# Designing a minibinder against a DUF1273 domain-containing protein: mutations, questions and answers

## The starting design and how it sits

What is the target? It is a DUF1273 domain-containing protein from Christensenella hongkongensis, and the sequence shown may be one domain of it.

Target sequence: MYEYEKAVLSKSKHKICGLWFCEIADNKKEIIREQAVDKIENEILNGRQTFALPFLGFGNTLAFEIAMELRNKHYLSLIGVLPYPSFISSLPCPEKEFWQKAYAATDWCITADQEPCQTRDEIYRKCAKGLVSACKQFIIGYTGMPNMPTFEFIQAAQKEPLAFSGYITDLGK

What is the binder? It is a minibinder of 64 residues, with short strands followed by helices.

Starting design: MPVVLERKDGSELIIDVSMFSELLGKSEDEIAKLIIERLKEKGIDPEEATHKDVYKALFEIAAE

A model of the two together, with the target as the first chain:
């Protein structure tokens, strides 16, 4: 993350809500969409109109789609989180095409680190670090048991109890 | 209230600036003026600016 971004975000984290979704089974997506919409609208009612999400994983494609659906209704802002600057260009299709379009549609994109990484676990940890550094509130979507990257993110966010004021949403079992 | 920039084709670029308005202690109208000034300093026509051009200007203003 660039120094000018760190300077701004350290003072504005309370205005930004992070979104992080596990991959969701197709038969659960409508229920999760309904619950996510309710929680995002509640954040907007509480004065948080800026949302951040990692440009990583199939679960977060759903989070992005939901946020875009609400964007014109509520004039919310979207910030993408990349693990490193060239991440999207390194992705295989069709994932690359999706996140290229998402990048073009978002208001801003921050990078957690400047150096590329090669392991999936490091990529997820960089995105988690970037999201936790930028946000004090979170909507975390999963069904049943969160996958390991999501479980690690929940633990990282909860280690900062004065900074964490979010929702951990089990959107179905 | 969002900042609204009219584009050359008559459409509107609509940007929520509530995070920056609170951070800077400035109204949306004051923020709009600062954005336009910064875009012109960067050689960017405000009627052609993208969401990212505007947000970069906002981050720069807020970091000063």
């Amino acid at each position: 993350m660039y120094e000018y971004e760190k300077a701004v975000l350290s003072k504005s984290k309370h205005k930004i809500c992070g979104l992080w979704f596990c991959e969701i089974a197709d038969n659960k997506k409508e229920i999760i969409r309904e619950q996510a919409v309710d929680k995002i609208e509640n954040e907007i009612l509480n004065g948080r109109q800026t949302f951040a999400l990692p440009f990583l994983g199939f679960g977060n494609t759903l989070a992005f789609e939901i946020a875009m659906e609400l964007r014109n209704k509520h004039y919310l802002s979207l910030i993408g989180v990349l693990p490193y600057p060239s991440f999207i260009s390194s992705l295989p299709c069709p994932e690359k095409e999706f996140w290229q379009k998402a990048y073009a549609a978002t208001d801003w994109c921050i990078t957690a680190d400047q150096e590329p990484c090669q392991t999936r676990d490091e990529i997820y940890r960089k995105c988690a670090k970037g999201l936790v550094s930028a946000c004090k509130q979170f909507i975390i979507g999963y069904t049943g048991m969160p996958n390991m990257p999501t479980f690690e993110f929940i633990q990282a966010a909860q280690k900062e109890p004065l900074a964490f004021s979010g929702y951990i949403t089990d959107l179905g079992k | 209230m969002p900042v609204v920039l009219e584009r050359k084709d008559g459409s509107e670029l609509i940007i929520d600036v509530s995070m920056f308005s609170e951070l800077l202690g400035k109204s949306e109208d004051e923020i709009a003026k600062l954005i336009i000034e910064r875009l012109k300093e960067k050689g960017i026509d405000p009627e052609e600016a993208t969401h990212k051009d505007v947000y970069k200007a906002l981050f720069e203003i807020a970091a000063e």

How does the starting design sit in its predicted pose? Its second strand lies along the target's S77, where D16 hydrogen-bonds through both backbone and side chain, while I14 rests against the target's Y75. Its first helix covers the target's K11 to I16: M19 and L23 supply greasy contact, and E22 hydrogen-bonds to H14. Its third helix spans two regions. H51, K52 and Y55 face the target's loop around T106 and D107 and the neighboring W108, while F59, A62 and A63 cover the target's first helix, from Y4 to L9.

How are mutants judged? Each is compared with the working design, the best so far, and replaces it only if it is predicted to bind better. Structures and outcomes alike are computed, not measured, so experiments could tell a different story.

## M19→I

Compare the M19→I mutant with the working design: which binds the target more tightly?

Prediction: Neither; they look equivalent. M19, on the first helix, touches the target's S12, K15 and I16. I19 keeps K15 and I16 but gives up S12, and D16 loses its side-chain hydrogen bond to the target's S77. The likely reason for the small effect is that one greasy side chain replaces another. The working design keeps M19.

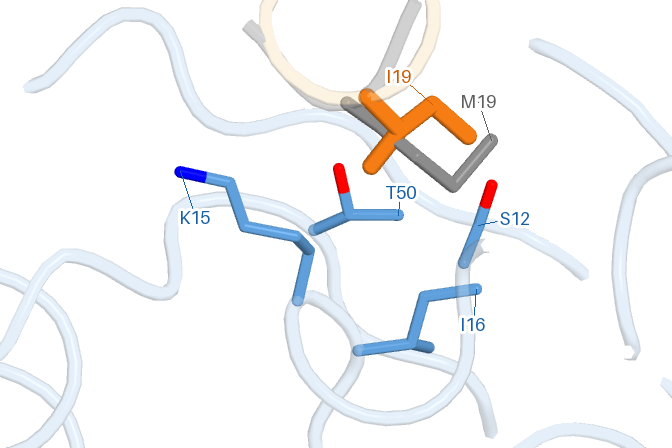
Close-up of M19→I with the target's S12, K15, I16 and T50; the old side chain is gray, the new one orange and the target's residues blue. Each close-up shows one of several predicted models, with close polar atoms joined by dashes; the description keeps to bonds found in a majority of the models.

## K52→Q, Y55→F and A63→G

Is binding gained or reduced with K52→Q, Y55→F and A63→G, all on the third helix?

Prediction: Reduced, by a large margin. K52's side chain hydrogen-bonds to the backbone of the target's Y103 and T106 and to T106's side chain, and it also lies against Y103 and W108. Y55 hydrogen-bonds to S77 and covers D107 and W108; A63 touches Y4. The mutant has no reliable predicted pose, so its new contacts can't be read. Glutamine's lack of lysine's charge may contribute, but the three mutations aren't separated. None is kept.

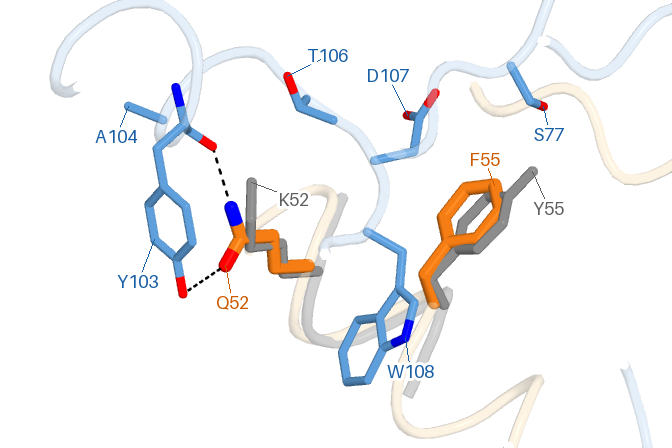
Close-up of K52→Q and Y55→F, with the target's S77, Y103, A104, T106, D107 and W108.

## D16→L, K52→I and Y55→H

Would you expect D16→L, K52→I and Y55→H to help this binder engage the target?

Prediction: No, together they should hinder engagement severely. In the working design, D16 holds the target's S77 by backbone and side chain, K52 hydrogen-bonds around Y103 and T106, and Y55 bridges S77, D107 and W108. The modelled complex is too uncertain to show what replaces these contacts. Leucine and isoleucine can't form side-chain hydrogen bonds, which plausibly hurts at two polar positions, though the share of each mutation is unknown. All three are dropped.

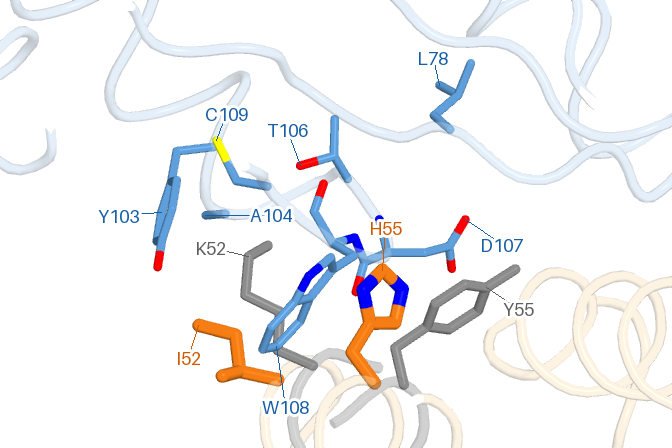
Close-up of Y55→H and K52→I, laid onto the earlier design's pose, with the target's L78, Y103, A104, T106, D107, W108 and C109.

## Y55→N

Can Y55→N, a single mutation on the third helix, be regarded as beneficial for engagement of the target?

Prediction: No, it is detrimental, and strongly so. Y55 combines a hydrogen bond to the target's S77 with broad contact on D107 and W108. N55 gets no dependable placement. Asparagine is polar but small and has no ring, so it probably can't cover W108 as tyrosine does. Because nothing else changes, the predicted loss belongs to this position alone. Y55 stays.

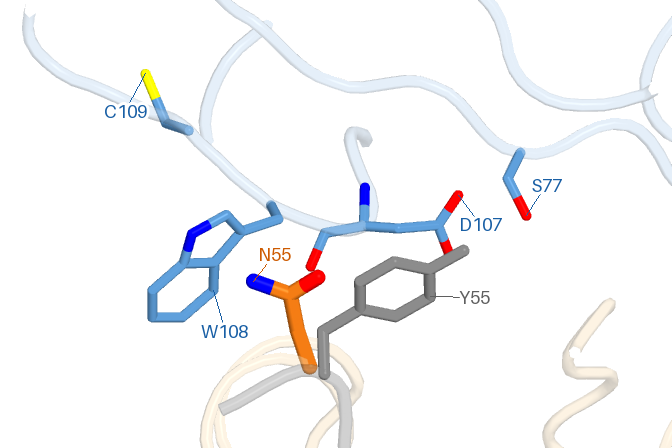
Close-up of Y55→N, laid onto the earlier design's pose, with the target's S77, D107, W108 and C109.

## D16→L and Y55→R

Quick sanity check on D16→L with Y55→R: gain, loss, or wash?

Prediction: Loss, and a large one. The working design has D16 hydrogen-bonded to the target's S77 and Y55 spread over D107 and W108. The model offers no trustworthy arrangement for L16 or R55. Arginine is long and could in principle meet acidic D107, but it lacks an aromatic ring, which may matter beside W108. The pair leaves the blame undivided, and neither mutation is carried forward.

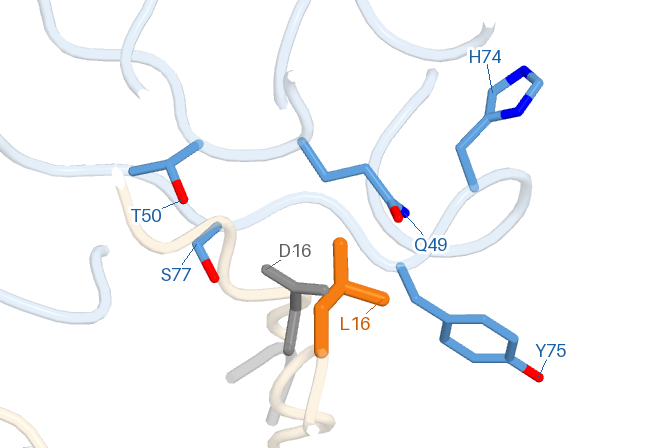
Close-up of D16→L, laid onto the earlier design's pose, with the target's Q49, T50, H74, Y75 and S77.

## I14→L and F59→M

Would I14→L with F59→M be considered an affinity-maturing change?

Prediction: No, it erodes affinity heavily. I14, on the second strand, touches the target's Y75. F59, on the third helix, has a much wider footprint: Y4, E5, V8, L9 and W108. No confident contacts are available for the mutant. Since leucine is so close to isoleucine, the loss of F59's aromatic ring is the likelier culprit, but this mutant can't prove it. Both original residues remain.

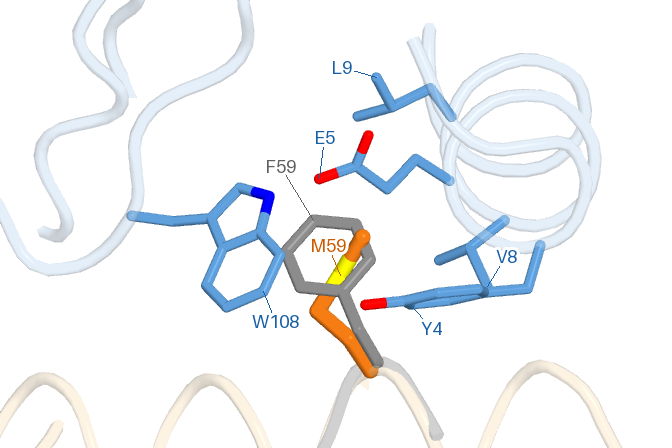
Close-up of F59→M, with the target's Y4, E5, V8, L9 and W108.

## D16→W and E22→N

Compare the D16→W, E22→N mutant with the working design: which binds the target more tightly?

Prediction: The working design does, by a wide margin. Its D16 hydrogen-bonds to the target's S77 through backbone and side chain, and its E22, on the first helix, hydrogen-bonds to H14 and lies against K15. The mutant's pose is unresolved. Tryptophan is far bulkier than aspartate and may not fit close to the target's strand, while asparagine removes a negative charge near K15; which matters more is unknown. D16 and E22 stay.

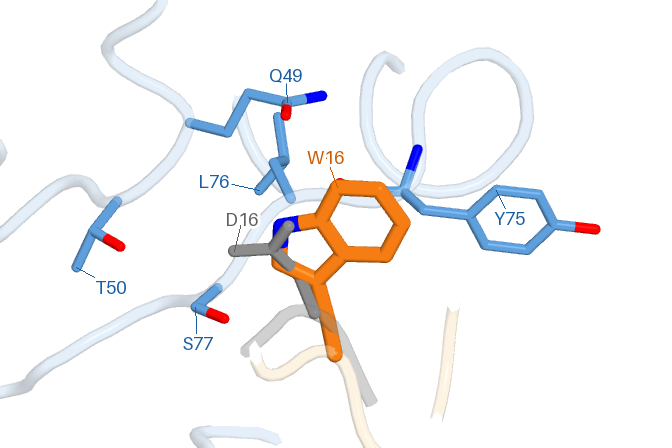
Close-up of D16→W, with the target's Q49, T50, Y75, L76 and S77.

## K56→M

Is binding gained or reduced with K56→M, a single mutation on the third helix?

Prediction: Reduced, plainly though not drastically. K56 lies against the target's W108. M56 keeps that contact and adds Y4, while neighboring K52 loses its own contact with W108. More greasy contact therefore doesn't bring better predicted binding here. The missing positive charge may be the cost, as the target's acidic E5 is nearby. The working design keeps K56.

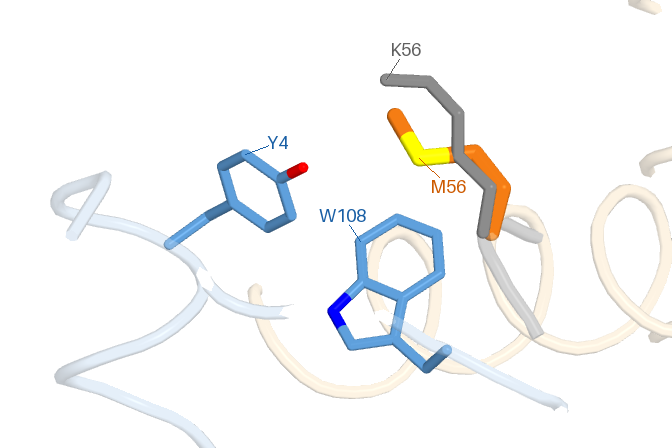
Close-up of K56→M, with the target's Y4 and W108.

## S18→P, K52→R and Y55→V

Would you expect S18→P, K52→R and Y55→V to help this binder engage the target?

Prediction: No, they should hinder engagement, and by a lot. S18, at the start of the first helix, makes only slight contact with the target's K15 and Q49. K52 and Y55 do much more, around Y103, T106, D107 and W108. The mutant's interface can't be modelled with confidence. Arginine preserves lysine's charge, but valine removes the ring at position 55, a plausible part of the damage. The three effects remain entangled, and all are set aside.

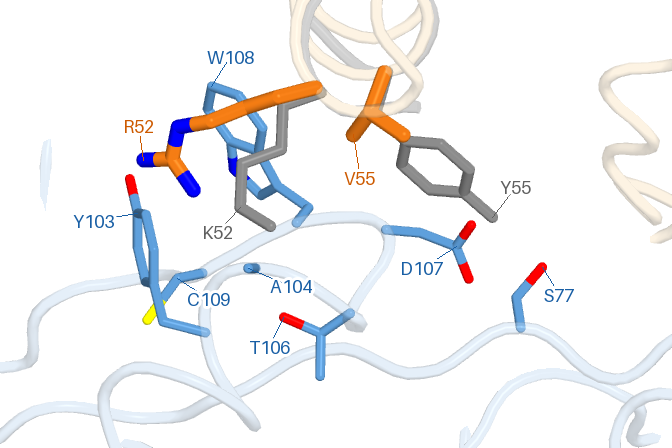
Close-up of K52→R and Y55→V, laid onto the earlier design's pose, with the target's S77, Y103, A104, T106, D107, W108 and C109.

## K56→Q

Can K56→Q, made alone, be regarded as beneficial for engagement of the target?

Prediction: No, it is detrimental, to a plain but not extreme degree. Both K56 and Q56 lie against the target's W108, so the listed contacts don't explain the drop. Glutamine is polar but uncharged, so a missing positive charge is again a reasonable inference, consistent with K56→M. K56 stays in the working design.

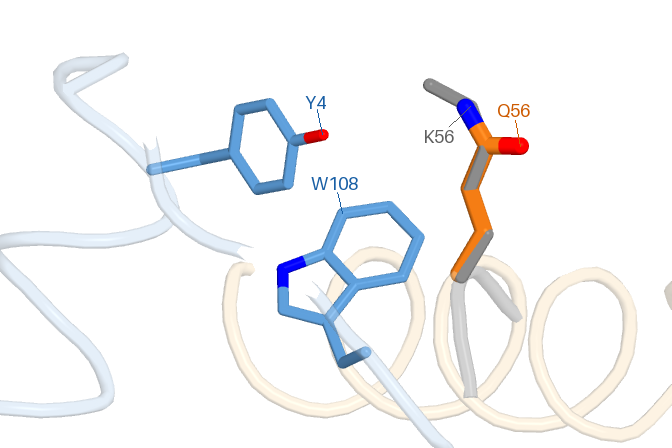
Close-up of K56→Q, with the target's Y4 and W108.

## Y55→K

Quick sanity check on Y55→K, on its own: gain, loss, or wash?

Prediction: Loss, a large one. Y55 hydrogen-bonds to the target's S77 and covers D107 and W108. K55 has no pose worth interpreting. Lysine brings a charge opposite to D107's, yet that evidently doesn't compensate in the model, perhaps because it has no aromatic ring. As with Y55→N, the effect is isolated to this residue. Y55 is retained.

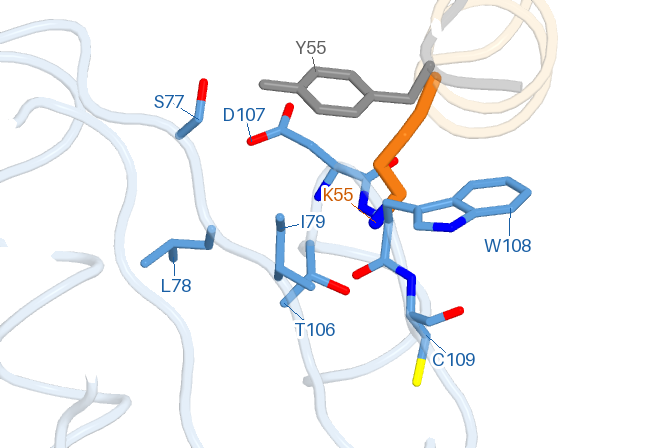
Close-up of Y55→K, laid onto the earlier design's pose, with the target's S77, L78, I79, T106, D107, W108 and C109.

## P2→V

Would P2→V, on the first strand, be considered an affinity-maturing change?

Prediction: Yes, it matures affinity, by a plain step. P2 has no lasting contact with the target, whereas V2 lies against Y75, close to where I14 already sits. Elsewhere, M19 gains a backbone hydrogen bond to S12 and contact with T50 but gives up its side-chain contacts with S12 and K15; F20 now touches V8. Added greasy contact at Y75 is a likely contributor. V2 is carried forward in the new working design.

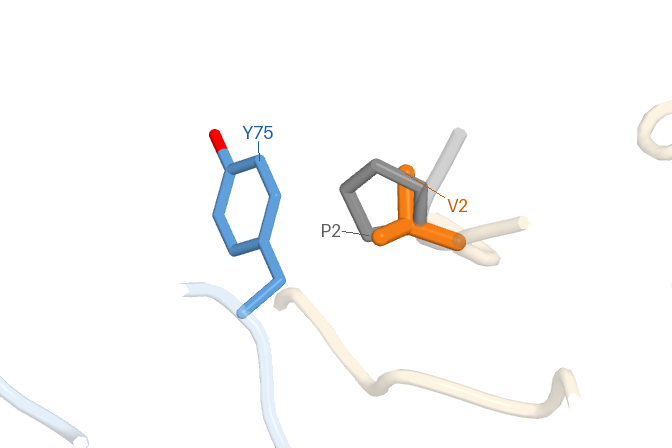
Close-up of P2→V, with the target's Y75.

## F20→M and E60→M

Compare the F20→M, E60→M mutant with the working design: which binds the target more tightly?

Prediction: The working design does, by far. F20, on the first helix, rests on the target's V8; E60, on the third, has no steady contact with the target. No firm pose emerges for the mutant. Methionine lacks phenylalanine's ring, which may weaken position 20, but these contacts don't explain so large a drop, and the two mutations aren't separated. F20 and E60 stay.

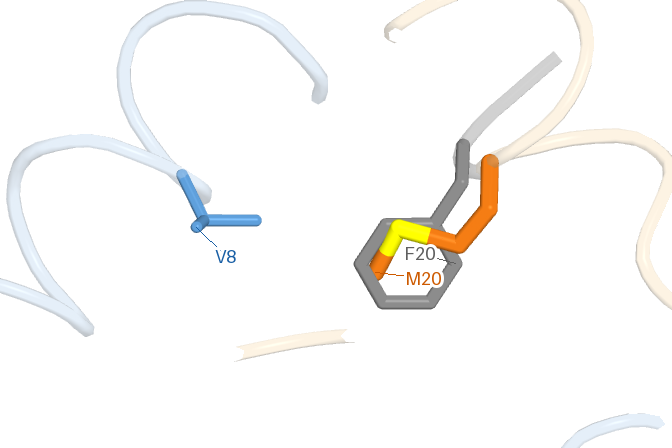
Close-up of F20→M, with the target's V8.

## D16→N and Y55→W

Is binding gained or reduced with D16→N and Y55→W?

Prediction: Neither; it's about unchanged. D16 hydrogen-bonds to the target's S77 by backbone and side chain and touches Y75 and L76. N16 keeps the backbone bond, while its side chain bonds to Q49 and the backbone of Y75. W55 loses tyrosine's hydrogen bond to S77 but still covers S77, D107 and W108, and adds I79. K56 gains contact with Y4, and V2 loses Y75. Gains and losses may roughly cancel. The working design keeps D16 and Y55.

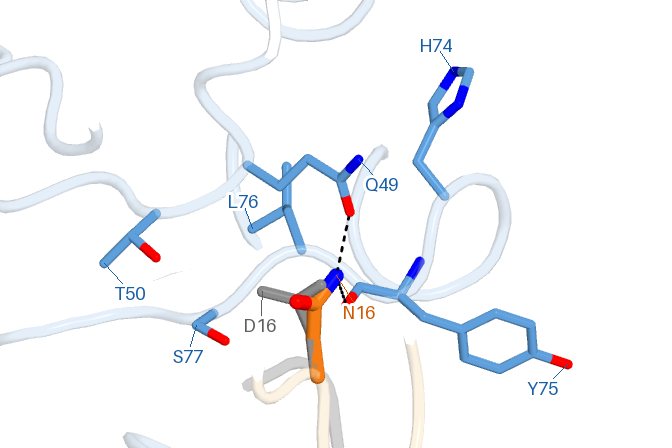
Close-up of D16→N, with the target's Q49, T50, H74, Y75, L76 and S77.

## I14→V and A63→S

Would you expect I14→V and A63→S to help this binder engage the target?

Prediction: No, engagement seems unaffected. V14 still touches the target's Y75 and S63 still touches Y4, as their predecessors do. D16 loses its side-chain hydrogen bond to S77. Both replacements are close in size to the originals, which probably explains the near-tie. Neither mutation is adopted.

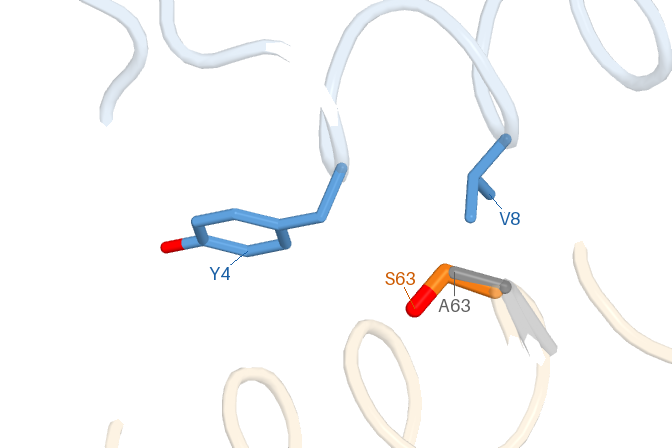
Close-up of A63→S, with the target's Y4 and V8.

## L23→F and K56→A

Can L23→F with K56→A be regarded as beneficial for engagement of the target?

Prediction: No, it is detrimental, with a large drop. L23, on the first helix, touches the target's K11, and K56 lies against W108. The mutant lacks a believable pose. Alanine removes both the length and the charge of lysine, a likely handicap, but the bulkier F23 could also contribute. L23 and K56 both stay.

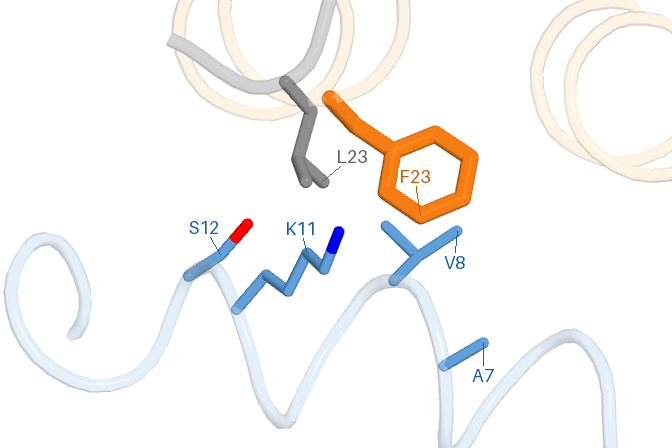
Close-up of L23→F, with the target's A7, V8, K11 and S12.

## H51→R and Y55→F

Quick sanity check on H51→R with Y55→F, both on the third helix: gain, loss, or wash?

Prediction: Gain, a plain one. H51 hydrogen-bonds to the target's R71 and D107. R51 forms a salt bridge with D107, though it also sits near the like-charged R71. F55 gives up tyrosine's hydrogen bond to S77 but still covers S77, D107 and W108; D16 loses its side-chain bond to S77. Arginine's positive charge beside acidic D107 may be what helps, but the pair shares the credit. R51 and F55 join V2 in the working design.

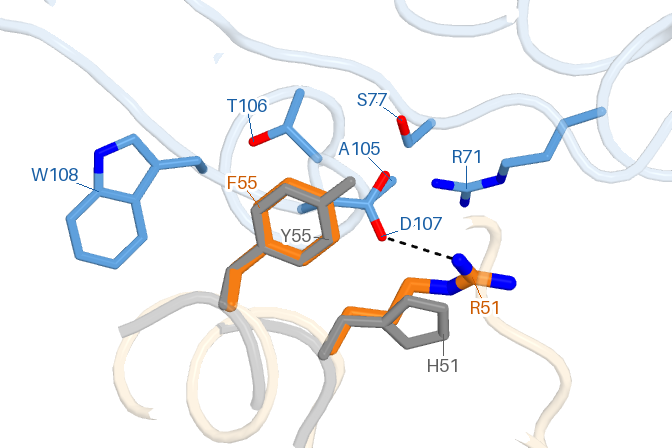
Close-up of H51→R and Y55→F, with the target's R71, S77, A105, T106, D107 and W108.

## E6→P, D16→N and F55→W

Would E6→P, D16→N and F55→W be considered an affinity-maturing change?

Prediction: Yes, together they mature affinity, again by a plain step. Position 6, on the first strand, has no steady target contact before or after, so its role is unexplained. D16 bonds to the target's Q49 and touches Y75 and L76; N16 keeps Q49, adds a side-chain bond to the backbone of Y75, and has a backbone bond to S77. W55 keeps F55's contacts and adds I79, as its larger ring system might allow. Elsewhere, S18 gains a backbone bond to K15, K56 gains a bond to Y4, and M19 trades T50 for L9, while A62 loses V8. The credit can't be divided. P6, N16 and W55 are carried forward.

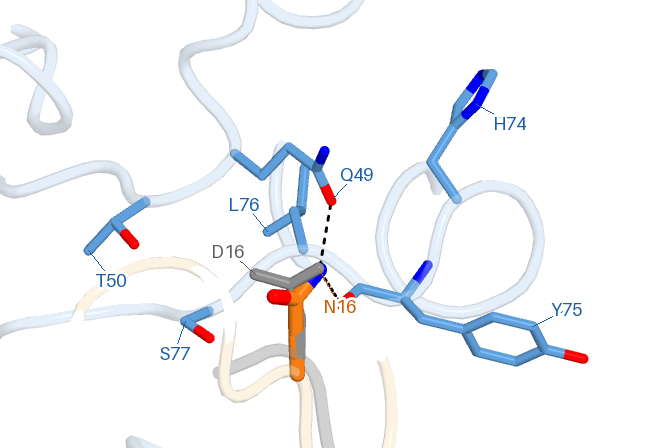
Close-up of D16→N, with the target's Q49, T50, H74, Y75, L76 and S77.

## The final design

Which design is best overall? It is this last mutant, carrying V2, P6, N16, R51 and W55, and it is predicted to bind far better than the starting design.

Final design: MVVVLPRKDGSELIINVSMFSELLGKSEDEIAKLIIERLKEKGIDPEEATRKDVWKALFEIAAE

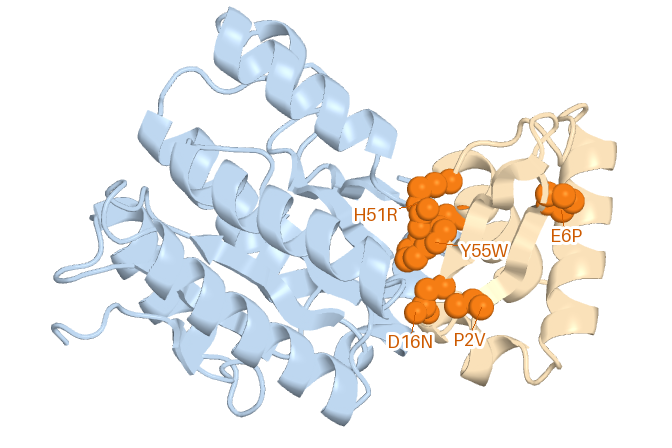
The whole final complex, with the target pale blue, the binder pale orange, and the side chains that differ from the start shown as orange spheres.

## What this target wants from a binder

Which positions carry the interface? In the predictions, the third helix does much of the work. Position 55 favors a large aromatic side chain over the target's D107 and W108. Asparagine and lysine each fail there alone, while phenylalanine and tryptophan appear in improved designs, so tyrosine's hydroxyl doesn't seem essential. Phenylalanine also appears in one failed combination, so a ring is no guarantee.

Where does charge help? Position 56 favors lysine: methionine and glutamine both weaken predicted binding on their own, and the final pose pairs K56 with the target's E5. Arginine at position 51 suits D107, though its benefit is seen only alongside Y55→F. K52 is best left alone, with its hydrogen bonds to Y103 and T106; glutamine, isoleucine and arginine all accompany large losses, but always with a change at position 55 too.

What suits the strands? A greasy residue at position 2 helps against Y75, the clearest single gain. Position 14 tolerates valine in a neutral pair. Position 16 favors a small polar residue, aspartate or asparagine, near Q49, Y75 and S77; leucine and tryptophan appear only in failed combinations.

What should be avoided? The predictions advise against removing the ring at position 55 or the charge at position 56. More tentatively, they favor keeping phenylalanine at positions 20 and 59, since methionine at either appears only in a paired mutant that does far worse. Position 19 is more forgiving, accepting isoleucine with little change.